Antibody Fv variants against an ACB domain-containing protein

The target was an ACB domain-containing protein from Bacteroidota: MTGFFFNFAINNHPEPMEKEVLEKEFWKHVEIGNQMPTQTADNMLIAYGFFKQATEGDNIHPRPNESSNVIQTFKHNSWSRLEGMPKETAMKKYIAHIQKMIEESIEEGRM

The starting Fv, with VH and VL each numbered sequentially, was: VH: EVQLLESGGGLVQPGGSLRLSCAASGFTAPVLLSSWVRQAPGKGLEWVSSIGGMRGRKYYADSVKGRFTISRDNSKNTLYLQMNSLRAEDTAVYYCARYIAELGSTPTVSSVWGQGTTVTVSS VL: QAVLTQPASLSASPGASASLTCTLRSGSSIGDYAVYWYQQKPGSPPQYLLRYMSDSDKQQGSGVPSRFSGSKDASANAGILLISGLQSEDEADYYCMIFYGKRMVFGGGTKLTVL

All structures and effects on binding described here were computational predictions, not measurements.

1. VH M54Q, in CDR-H2, ranked about the same as the starting design, which remained the template, the best design so far. Methionine had rested against target Gln99. Glutamine kept that contact and added hydrogen bonds to Gln99 and, through its backbone, to target Glu103. Polar groups give up water to form such bonds, which may explain the lack of a net gain.

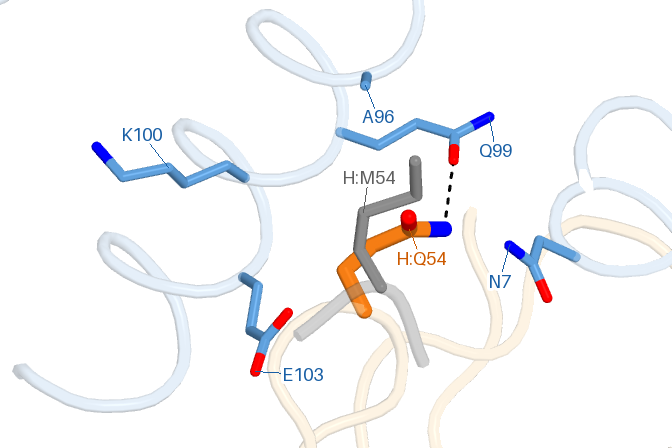
VH M54Q near target Gln99, Lys100 and Glu103, with the old side chain gray, the new one orange and target residues blue. Each close-up shows one of several predicted models, with close polar atoms joined by dashes; the discussion ignores those that don't recur across predictions.

2. VH R57N, also in CDR-H2, left predicted binding essentially unchanged. Arginine had made no lasting contact with the target, and asparagine only grazed target Glu103, so little seemed to depend on either. The template kept arginine.

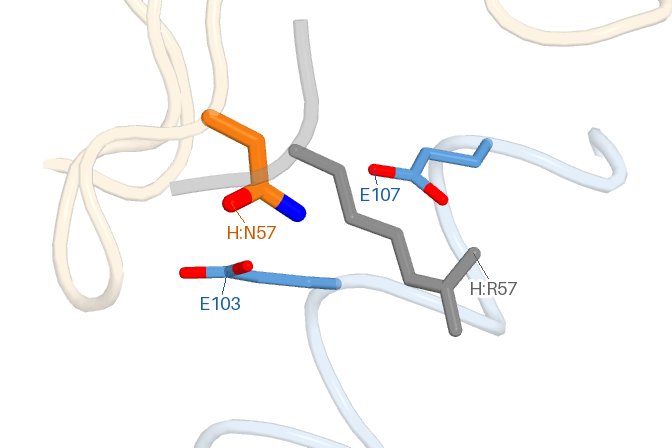
VH R57N with target Glu103 and Glu107.

3. A variant pairing VH S105Y in CDR-H3 with VL Y100H in CDR-L3 ranked level with the template and was set aside. A glancing contact between VH position 105 and target Gln35 became a backbone hydrogen bond, while VL position 100 had no stable contact before or after. VH Pro30 also met target Gln99, and the VH Met54 backbone bonded to target Glu103, without evident benefit.

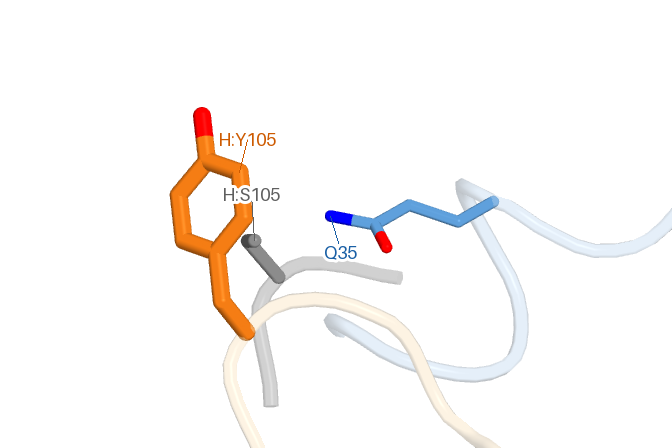
VH S105Y beside target Gln35.

4. With VH R55K in CDR-H2, the Fv was predicted to bind more weakly. Arginine had lain against target Lys100 and formed a salt bridge with target Glu103, whereas the lysine variant could not be placed reliably on the target. Both residues are positive, so side-chain shape or hydrogen-bond geometry probably mattered more than charge alone. The substitution was dropped.

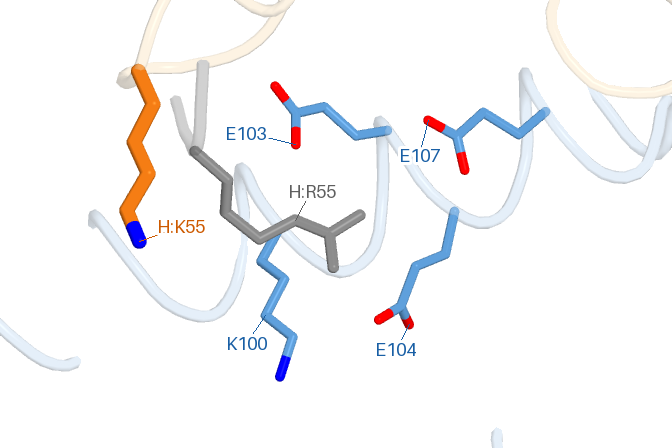
VH R55K with target Lys100, Glu103, Glu104 and Glu107.

5. VL F99R, in CDR-L3, made no real difference to the ranking and was not kept. Arginine leaned on target Ile106 as phenylalanine had, perhaps using its aliphatic stem. The Fv shifted, bringing the backbones of VH Gly53 and Met54 into hydrogen bonds with target Glu103 but separating VH Arg55 from target Lys100.

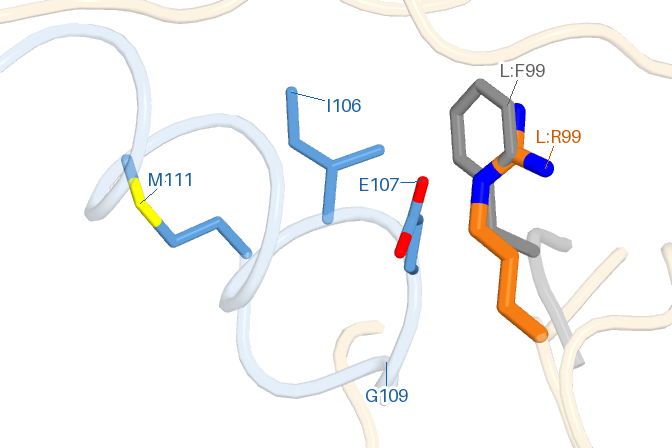
VL F99R with target Ile106, Glu107, Gly109 and Met111.

6. VH F27V, in CDR-H1, was predicted to bind about as well as the template. Neither side chain engaged the target consistently, and the loss of packing between VH Arg55 and target Lys100 carried no apparent cost. Phenylalanine stayed.

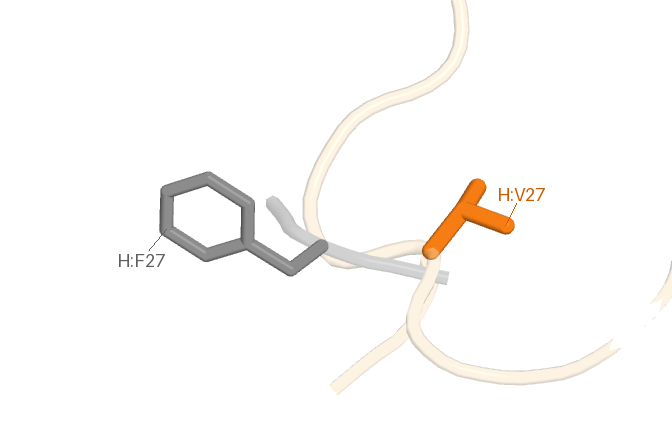
VH F27V, with the old binder laid onto the new pose and no target residue near enough to draw.

7. VH T106D, in CDR-H3, ranked far worse and was discarded. Threonine had only brushed target Gln35, yet the aspartate variant had no dependable binding pose. So slight a contact did not explain so large a loss. The added charge or an altered loop shape may have been responsible.

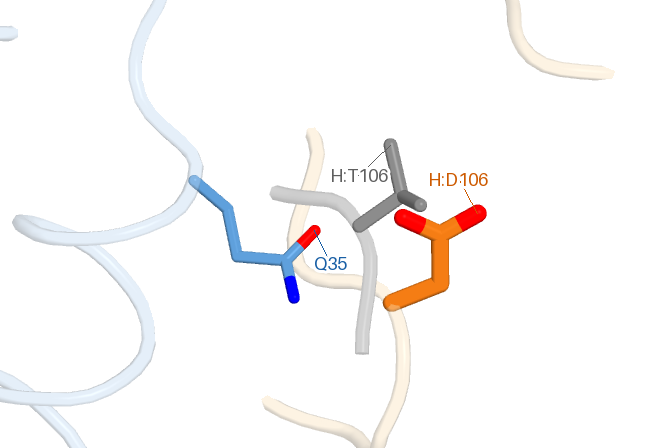
VH T106D beside target Gln35.

8. Together, VH F27T and VH S105T left the ranking about where it was. VH position 27 again lacked a stable contact, and VH Thr105 skimmed target Glu31 and Gln35, where serine had skimmed only Gln35. Both positions appeared tolerant, and the template was unchanged.

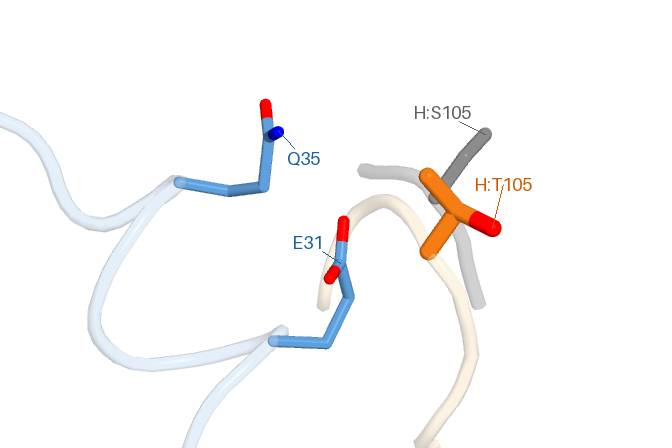
VH S105T with target Glu31 and Gln35.

9. A variant combining VH L33I in CDR-H1 with VH M54I was predicted to bind more tightly and became the template. VH Leu33 had scarcely reached target Ile106, whereas isoleucine packed against target Glu107. VH Ile54 extended methionine's contact with target Gln99 to Lys100 and Glu103, and its backbone, like that of VH Gly53, bonded to Glu103. As the Fv shifted, VH Tyr59 lost its hydrogen bond to target Glu107, and VH Pro107 exchanged target Gln35 for Met111. The β-branched side chains may have fitted the helix more closely, but neither substitution was tested alone.

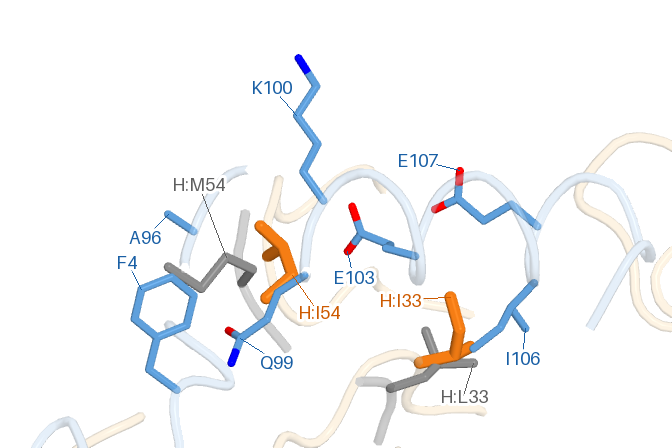
VH M54I and L33I with target Gln99, Lys100, Glu103, Ile106 and Glu107.

10. VH P107L, in CDR-H3, ranked better and was carried forward. Proline had touched target Ile32 and Met111. Leucine packed against target Ile32 and Gln35 and made a backbone hydrogen bond to Gln35. Nearby, VH Ala101 reached target Ile102, and VH Leu103 reached target Glu31. Replacing proline frees the backbone and restores its amide hydrogen, which may have helped the loop settle against the target.

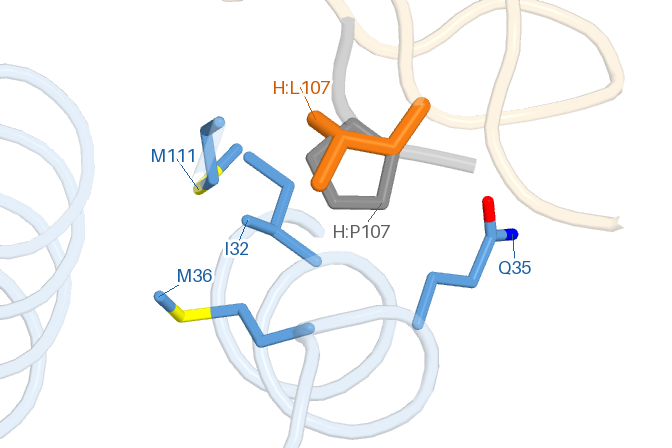
VH P107L with target Ile32, Gln35, Met36 and Met111.

11. Combining VH G52H in CDR-H2 with VH A101V in CDR-H3 gave a variant predicted to bind worse. Histidine packed against and hydrogen-bonded to target Glu107, which glycine had hardly touched, and valine kept alanine's contact with target Ile102. However, the Fv moved: VH Leu32 lost target Ile106, VH Ile54 lost target Gln99 and Lys100, and VH Arg55 approached the like charge of Lys100. Added bulk at either position may have displaced useful packing. Neither substitution was kept.

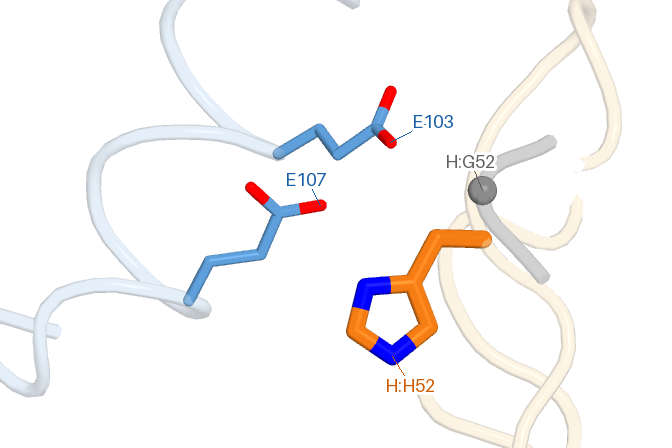
VH G52H with target Glu103 and Glu107.

12. VH L32W, in CDR-H1, ranked on a par with the template, which kept leucine. Tryptophan added target Gln99 and Glu103 to leucine's contacts with Ile102 and Ile106. The pose shifted, giving CDR-H3 new contacts with target Gln35 and Met111 while VH Pro30, Ile54 and Ala101 each lost some packing. Gains and losses plausibly cancelled.

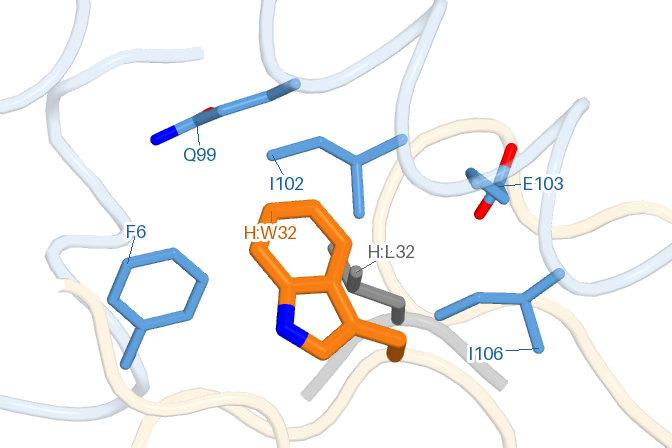
VH L32W with target Gln99, Ile102, Glu103 and Ile106.

13. For VL A34Y, in CDR-L1, the prediction was weaker binding, so alanine stayed. Tyrosine preserved the backbone hydrogen bond to target Gly109 and the contact with Met111, and also reached target Arg110. VH Tyr59 regained target Glu107, but VL Tyr36 and Arg51 lost their packing against target Met111, and VH Ala101 lost target Ile102. The large ring may have crowded the space around the target's terminal methionine.

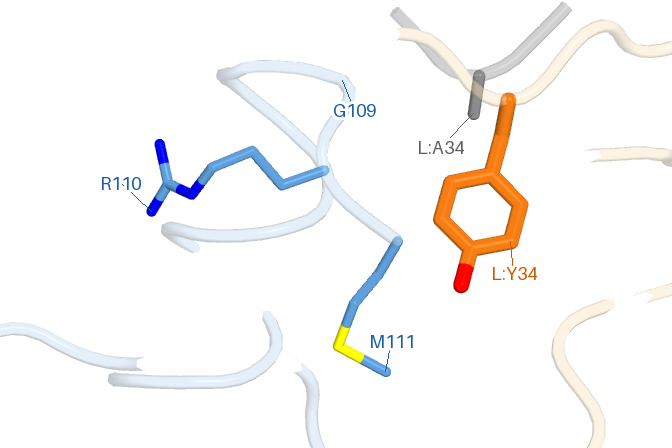
VL A34Y with target Gly109, Arg110 and Met111.

14. VH R55T was predicted to bind better and entered the template. Arginine had by now formed salt bridges with target Glu103, Glu104 and Glu107. Threonine gave these up, kept the contact with target Lys100 and the backbone bond to Glu103, and hydrogen-bonded to Glu103 through its hydroxyl. Elsewhere, VL Phe99 gained target Glu107, and VH Leu107 traded packing against target Gln35 for Met111. Since lysine had ranked worse here, a well-placed hydrogen-bond donor seemed more valuable than a positive charge.

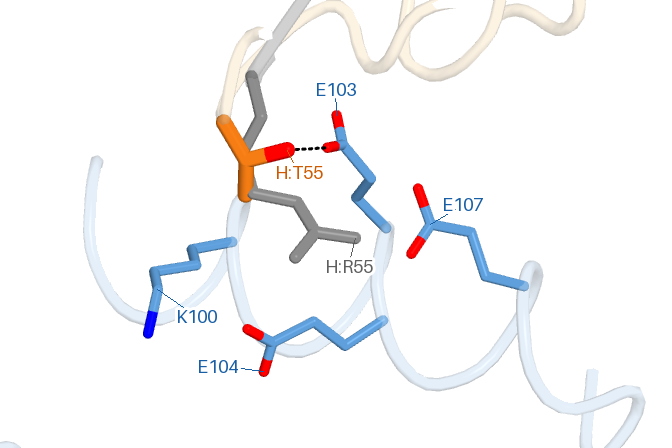
VH R55T with target Lys100, Glu103, Glu104 and Glu107.

15. VH T55E together with VL K102T in CDR-L3 ranked far worse, and the template stood. VH Thr55 had bonded to target Glu103, while VL Lys102 had made a backbone hydrogen bond with target Glu107 and a salt bridge with Glu108. No trustworthy pose emerged for the variant. Adding an acid and removing a base beside these glutamates probably made the electrostatics unfavorable, though the two effects could not be separated.

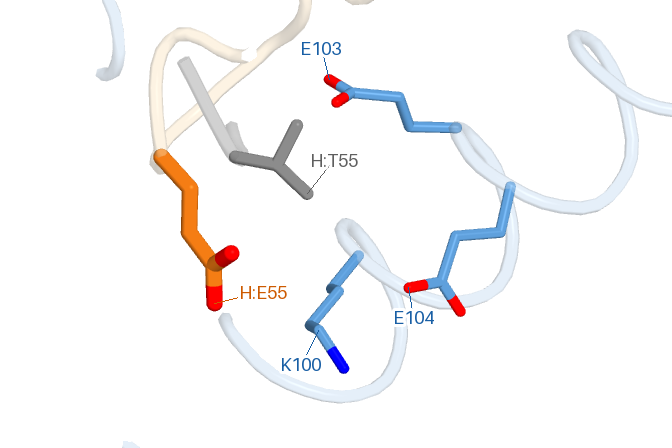
VH T55E, laid onto the earlier design's pose, with target Lys100, Glu103 and Glu104.

16. With VH L32Y, the Fv was predicted to bind more tightly, and the substitution was kept. Tyrosine retained leucine's contacts with target Ile102, Glu103 and Ile106 and added Gln99. VH Val109 gained target Met111 and VL Lys102 formed a salt bridge with target Glu107, while VH Ile33 lost target Ile106 and VH Thr55 moved its packing from target Lys100 to Glu103. Tryptophan had reached the same residues without benefit. The smaller ring may have fitted with less disturbance, although the two were tested on different templates.

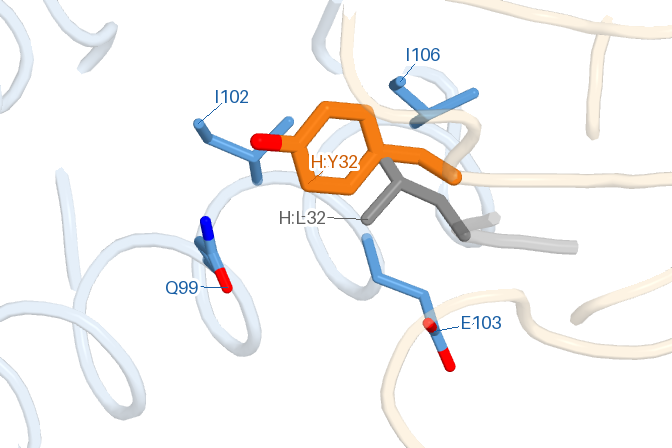
VH L32Y with target Gln99, Ile102, Glu103 and Ile106.

The best design overall carried VH L32Y, L33I, M54I, R55T and P107L, with VL unchanged. It ranked far better than the start, and its interface was predicted with confidence.

Its sequence was: VH: EVQLLESGGGLVQPGGSLRLSCAASGFTAPVYISSWVRQAPGKGLEWVSSIGGITGRKYYADSVKGRFTISRDNSKNTLYLQMNSLRAEDTAVYYCARYIAELGSTLTVSSVWGQGTTVTVSS VL: QAVLTQPASLSASPGASASLTCTLRSGSSIGDYAVYWYQQKPGSPPQYLLRYMSDSDKQQGSGVPSRFSGSKDASANAGILLISGLQSEDEADYYCMIFYGKRMVFGGGTKLTVL

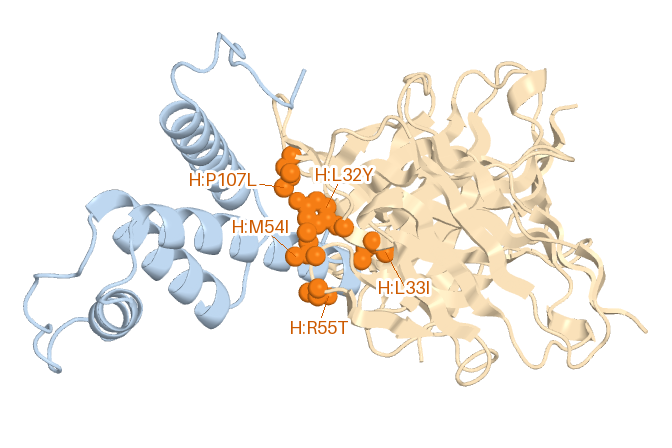
The whole final complex, with the target pale blue, the binder pale orange and side chains that differ from the start as orange spheres.

The predictions favored a binder that fitted closely along the target helix from Gln99 to Glu108. VH position 32 did best with tyrosine, which covered target Ile102 and Ile106, and isoleucines at VH 33 and 54 were favored as a pair. Target Glu103 accepted hydrogen bonds from the CDR-H2 backbone and from a small hydroxyl side chain at VH 55. In CDR-H3, hydrophobic VH Leu103, Leu107 and Val109 covered target Ile32, Ile106 and Met111, with leucine preferred over proline at VH 107. The small VL Ala34, with VL Tyr33, Tyr36 and Arg51, held the target's tail, while the positive VL Lys102 paired with target Glu107 and Glu108.

The predictions argued against lysine at VH 55, aspartate at VH 106 and a bulky ring at VL 34. They also disfavored enlarging VH 52 and 101 together, and combining an acid at VH 55 with loss of VL Lys102. New contacts appeared most useful when they left the surrounding fit largely intact.